Designing a minibinder against a lipocalin-like domain-containing protein

The target is a lipocalin-like domain-containing protein from Planctomycetia.

Target sequence: MPAEFSNDASLVGCWRVEATDMIEGRTVSLIGGLPGEYVEFTDDGRYRVDLLDRRPSEGPFERVRSDFGPGLNFWIEGLESLITRCLYEIDGDSLTICIAGDYGPRPVAVRRDDDKLWCVKTFRRCERPRRRRK

Starting binder sequence: GIEDIIKRLKKLKDEVKNSKDPSEKAVRKFKRDLLDLYFEFQEEDPDPEKEAEAMKLFKKTLKAIEKLAAKN

Structure prediction before any mutation:
């Protein structure tokens, strides 16, 4: 990898879904939901999906180096062999994640590919929403 | 509801255990079916005992999928 590869912590924080690819009328990912819903990545290696009409989902994530850019692995708590493999790009407050559907190999480009089941989900950095009220 | 999800999860587990096809394509389809049930499960608010029962079945079904895949 070139010396300029960054391992910064810019993924950490809260992100609101702006757009998501759908395959056969459904999302292929637990990371964030539909537009307007949220995912948070914490500095201790955990993610939390805050869905407006459903229970929050959470689990571990890890950043992974790849020849094609920064990668992301995440999985559901308790189902450790169901690893979802991603490639992502951050540009300021914009996060784009390309997700391999059907637990396939990590994408090699941040782009939709229906034959490989690569779906793109875009996010905007946001403030942590208030999830608990008295 | 949660009872339907549990019933369908048991059915999926049996389908995996009875499968003779360890191909990557078949295994990935089983994993997708398991994930689809998990998404439906996330929409439920079951009592703790039903939640634990469902999670045990998710884990058992995943182990069955892994066992099938190991035959490839």
């Amino acid at each position: 990898m070139p010396a300029e590869f960054s391992n910064d912590a810019s993924l950490v924080g809260c992100w609101r879904v702006e757009a998501t690819d759908m395959i056969e009328g459904r999302t292929v990912s637990l990371i964030g939901g539909l537009p307007g819903e949220y995912v948070e990545f914490t500095d201790d290696g955990r993610y939390r999906v805050d869905l407006l009409d459903r229970r929050p989902s959470e689990g571990p994530f890890e950043r992974v180096r790849s020849d094609f850019g920064p990668g992301l692995n995440f999985w559901i708590e308790g189902l450790e062999s169901l690893i979802t493999r991603c490639l992502y790009e951050i540009d300021g407050d914009s996060l784009t994640i390309c997700i391999a559907g059907d637990y396939g190999p990590r994408p090699v480009a941040v782009r939709r590919d229906d034959d490989k089941l690569w779906c793109v989900k875009t996010f905007r950095r946001c403030e942590r929403p208030r999830r608990r009220r008295k | 509801g949660i009872e339907d999800i549990i019933k369908r999860l048991k059915k999926l587990k049996d389908e995996v255990k009875n499968s003779k096809d360890p191909s990557e394509k078949a295994v990935r389809k089983f994993k997708r079916d398991l994930l689809d049930l998990y998404f439906e499960f996330q929409e439920e608010d079951p009592d703790p005992e039903k939640e634990a029962e469902a999670m045990k079945l998710f884990k058992k079904t995943l182990k069955a999928i892994e066992k099938l895949a190991a035959k490839n």

All structures and binding effects described here are predicted by computation, not measured in a laboratory.

Trial 1 makes the changes E43M and E66D. Binder E43, in helix 2, rests against target R54, and E66, in helix 3, hydrogen-bonds to target S81. Predicted affinity increases, and this design becomes the baseline. Both new residues keep the same partners, so the contacts do not explain the gain.

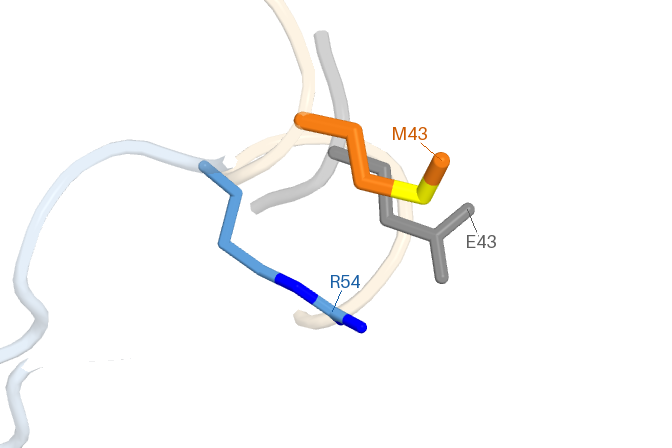
E43M beside target R54, with the old side chain gray, the new one orange and target residues blue. Throughout, dashed lines are the polar contacts of just the one model drawn; the discussion ignores those that don't recur across predictions.

Trial 2 pairs R28E with F58M. Binder R28 lies against target D102 and hydrogen-bonds to its backbone, while F58 touches target L79. The pair is predicted to be strongly deleterious. E28 puts a negative charge near D102, and M58 scarcely reaches L79, so repulsion and lost packing may both contribute.

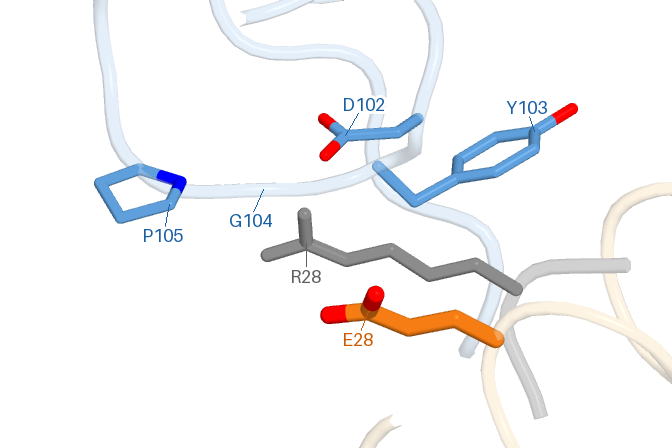
R28E with target D102, Y103, G104 and P105.

Trial 3 tries F41D, at a helix 2 position whose backbone hydrogen-bonds to target R55. The change is predicted to be neutral and is not kept. D41 retains that bond and adds a salt bridge to R55, which perhaps only repays the cost of shedding water.

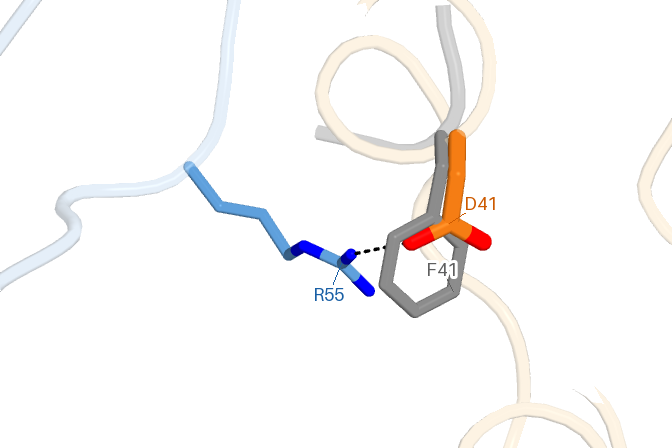
F41D beside target R55.

Trial 4 combines F41D with L62K. Binder L62, in helix 3, sits against target L79 and L82. By the model, this variant is far less likely to bind, and it has no reliable bound arrangement. Since F41D alone is tolerated, the likely cause is the lysine's charge facing two leucines.

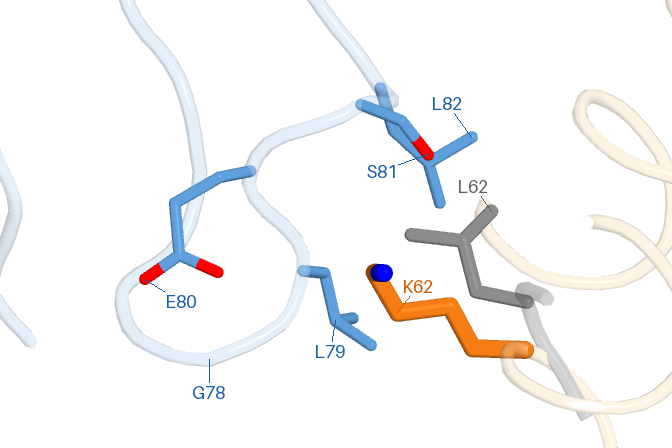
L62K with target G78, L79, E80, S81 and L82.

Trial 5 introduces K31S and E44A. Binder K31 lies along target L82 and Y103, and loop residue E44 bonds through its backbone to target R55. Predicted affinity decreases sharply. A44 keeps the backbone bond, while S31 touches Y103 but loses L82. Lysine's long carbon chain may be missed, although neither change is tested alone.

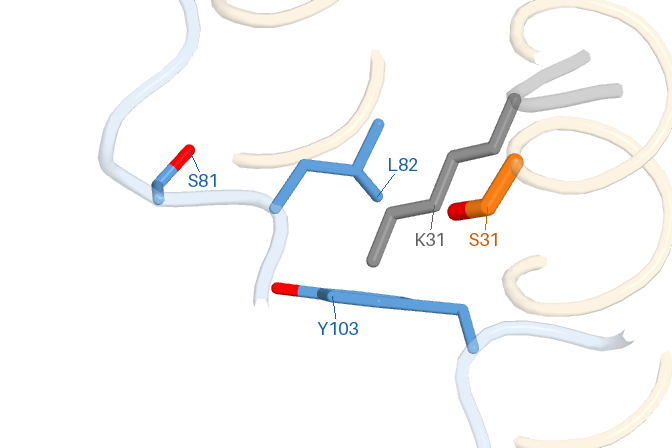
K31S with target S81, L82 and Y103.

Trial 6 makes K31A and L62M, replacing two binder residues that both touch target L82. The result is computed to be highly unfavorable. M62 still meets target L79 and L82 and adds S81, but A31 reaches only target Y103. A short residue at 31 again gives up L82, which supports a need for length without clearing the methionine.

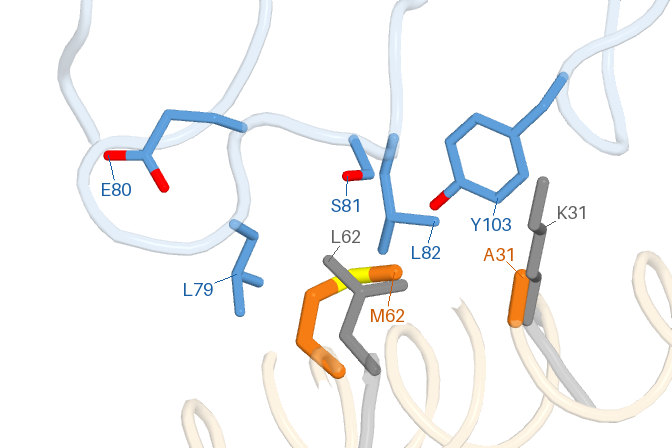
L62M and K31A with target L79, E80, S81, L82 and Y103.

Trial 7 tests R32H and K59P. Binder R32 forms a salt bridge with target D102 and lies against the like-charged R26, while K59 touches target G78. Together the changes are predicted to be very damaging. H32 hydrogen-bonds to R26 but lacks the bridge, and P59 meets target L79. The lost charge pair could be responsible, as could proline distorting helix 3.

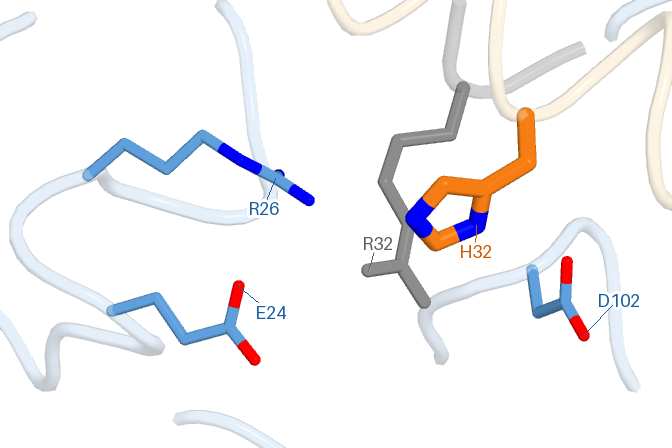
R32H with target E24, R26 and D102.

Trial 8 brings in E51K and K59W, both in helix 3. Binder E51 has a salt bridge to target R55, and K59 rests on target G78. The model finds binding much less likely and cannot place the binder with confidence. Lysine may repel R55, and tryptophan may crowd the G78 loop.

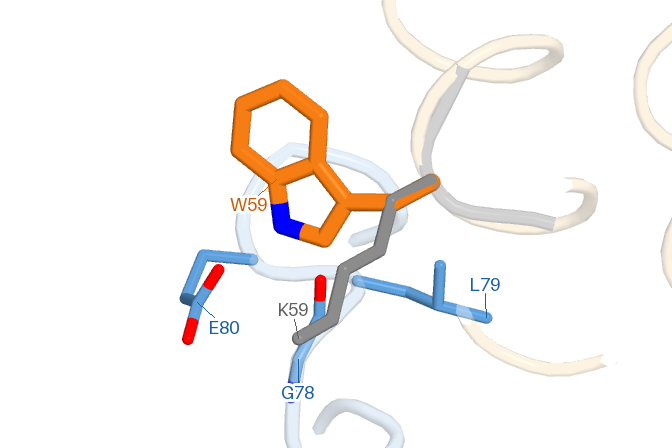
K59W, laid onto the earlier design's pose, with target G78, L79 and E80.

Trial 9 is Q42Y. Binder Q42 hydrogen-bonds to the backbone of target R55 and P56. The change is predicted to be tolerated, and the baseline stays. Y42 leans on R55 and binder Y38 gains contact with target L79, possibly offsetting hydrogen bonds lost at binder positions 41, 42 and 44.

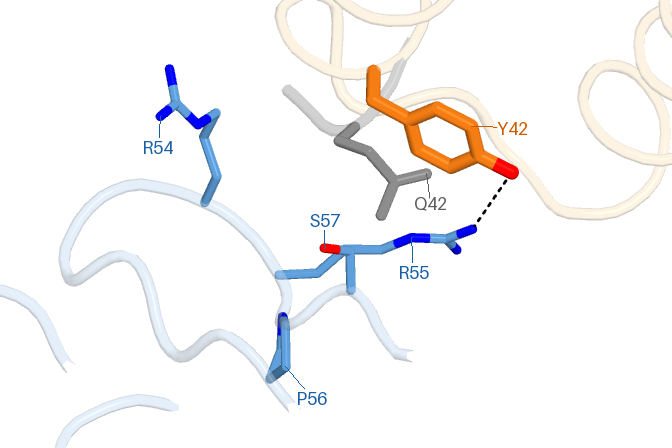
Q42Y with target R54, R55, P56 and S57.

Trial 10 joins D36E and F41R. Binder D36 pairs with target R26, and F41 has its backbone bond to target R55. Predicted affinity is about unchanged, and neither change is kept. E36 preserves the salt bridge and adds packing against R26, while R41 brings like charge near R55. The effects may be small or may cancel.

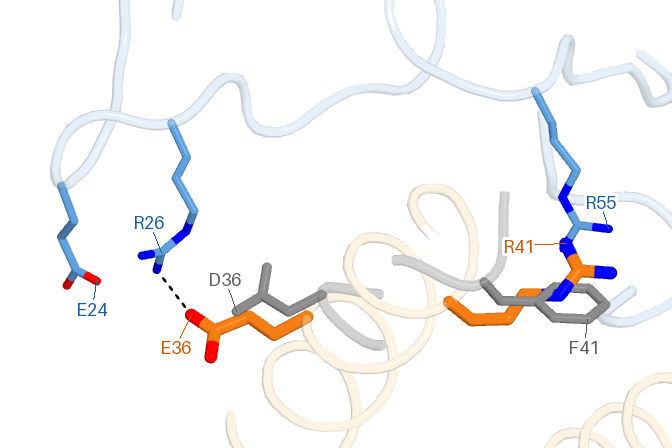
D36E and F41R with target E24, R26 and R55.

Trial 11 makes F39L in helix 2, where the phenylalanine contacts target L30. The change is predicted to be strongly beneficial and enters the baseline. L39 still touches L30 and adds a backbone hydrogen bond to target R54. Farther along, binder R28 gains a salt bridge to target D102 and contact with Y103 and G104, suggesting that the smaller side chain lets the whole helix seat better.

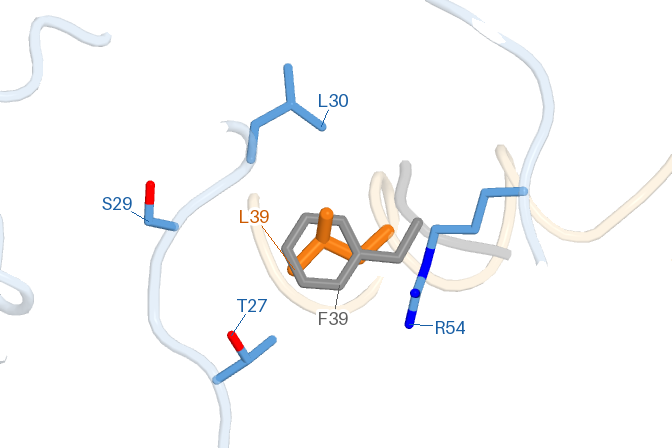
F39L with target T27, S29, L30 and R54.

Trial 12 tries L35E and F41Y. Binder L35 lies against target Y103, and the F41 backbone bonds to target R55. The pair is computed to be favorable and is carried forward. E35 forms a salt bridge with target R26, hydrogen-bonds to Y103 and touches both L30 and Y103, while Y41 adds packing against R55. Glutamate plausibly suits this partly nonpolar site because its charged tip finds partners.

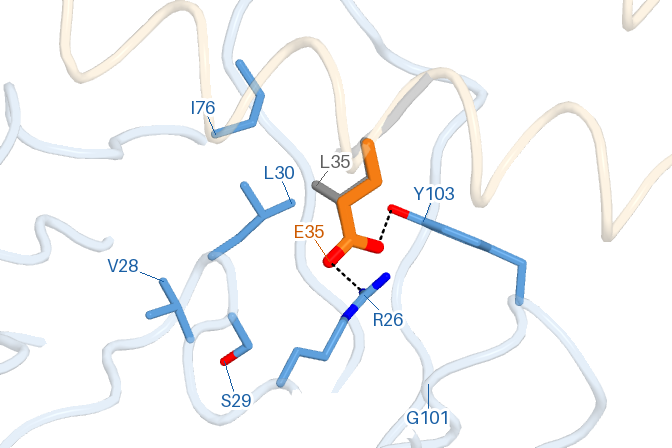
L35E with target R26, V28, S29, L30, I76, G101 and Y103.

Trial 13 applies Y41F and M43A, at residues resting on target R55 and R54 respectively. The predicted effect is neutral, so the baseline holds. F41 keeps only the backbone bond, and A43 still touches R54. This hints that E35 matters more than Y41 in the preceding gain, though M43A clouds the comparison.

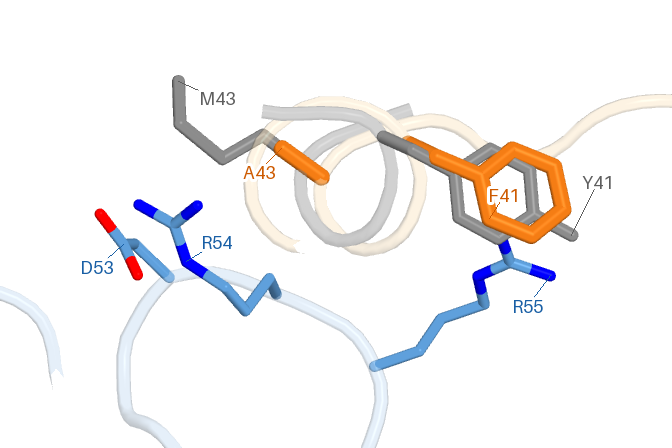
M43A and Y41F with target D53, R54 and R55.

Trial 14 is M55A, at a helix 3 residue that only grazes target E77. Predicted affinity decreases. A55 has no lasting target contact, and binder F58 replaces Y38 against target L79. So faint a contact hardly explains the loss; methionine may instead help position its neighbors.

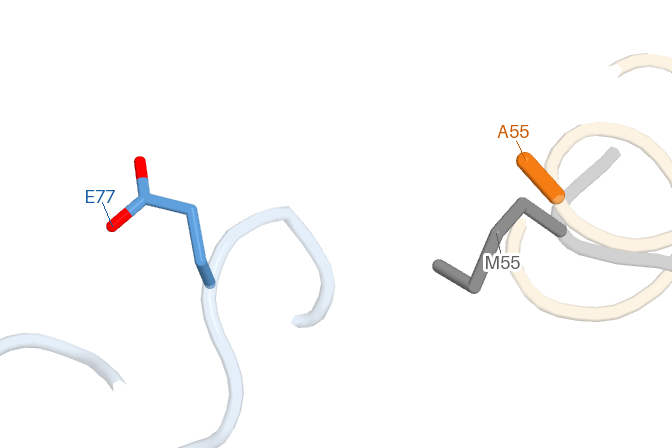
M55A near target E77.

Trial 15 makes E40Q, where the binder's glutamate just brushes target R54. The change is computed to be neutral and is not adopted. Q40 is equally peripheral, so the charge here seems to matter little.

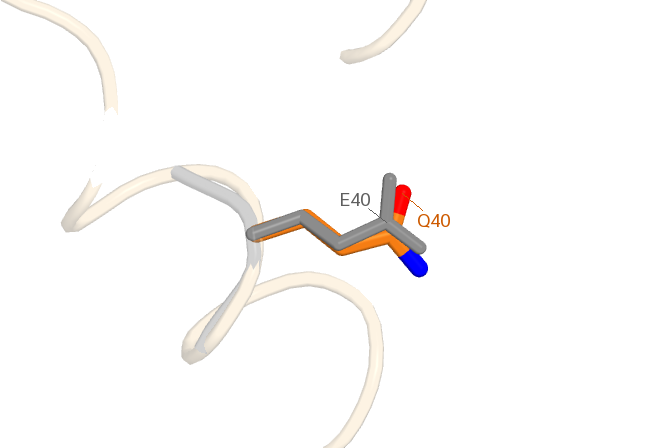
E40Q, with no target residue near enough to draw.

Trial 16 combines L34F and Q42H. Binder L34 makes marginal contact with target L82, while Q42 touches target R54 and hydrogen-bonds to R55 and S57. The pair is predicted to be strongly deleterious. F34 gains packing against target L79 and L82, and H42 bonds to R55 and P56, but binder R28 loses its bridge to target D102 and its contact with Y103 and G104. The added bulk may unseat the helix.

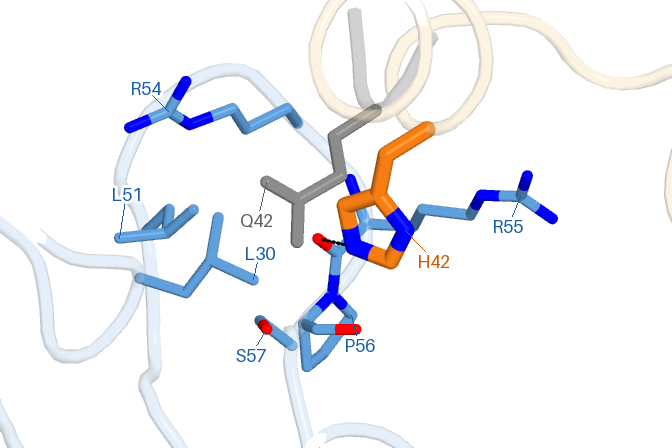
Q42H with target L30, L51, R54, R55, P56 and S57.

The best design is that of trial 12, carrying L35E, F39L, F41Y, E43M and E66D. Its predicted affinity is far above that of the start, and its interface is modelled with confidence.

Final binder sequence: GIEDIIKRLKKLKDEVKNSKDPSEKAVRKFKRDLEDLYLEYQMEDPDPEKEAEAMKLFKKTLKAIDKLAAKN

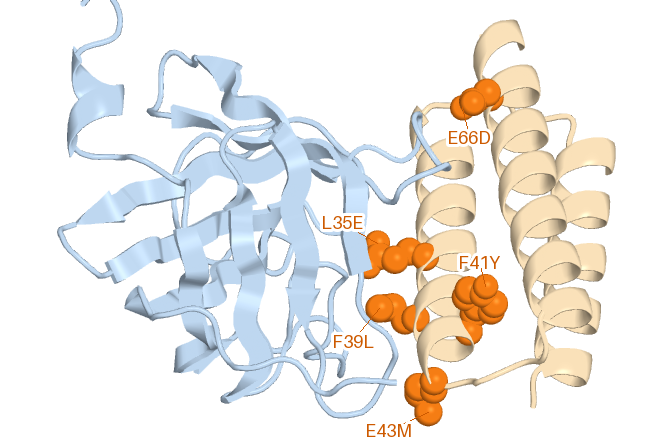
The final complex, with the target pale blue, the binder pale orange and side chains that differ from the start as orange spheres.

The predictions favor a binder with nonpolar contacts flanked by matched charges. Leucine rather than phenylalanine at binder 39, against target L30, is the clearest single gain. Binder Y38 and L62 cover target I76, L79 and L82, and a long side chain at 31 appears useful for spanning target L82 and Y103. Around these, the favored design has arginines at 28 and 32 near target D102, acids at 35 and 36 for target R26, an acid at 51 for target R55, and a hydrogen-bonding residue at 66 for target S81. Binder 41 to 44 hold target R54 and R55 partly through backbone bonds, and positions 40, 41 and 43 accept some variety.

The predictions argue against lysine at binder 62 and alanine at 55. On the weaker evidence of paired changes, they also disfavor charge reversal at 28 or 51, short residues at 31, histidine at 32, proline or tryptophan at 59, and L34F together with Q42H, whose new local contacts come with losses elsewhere along the helix.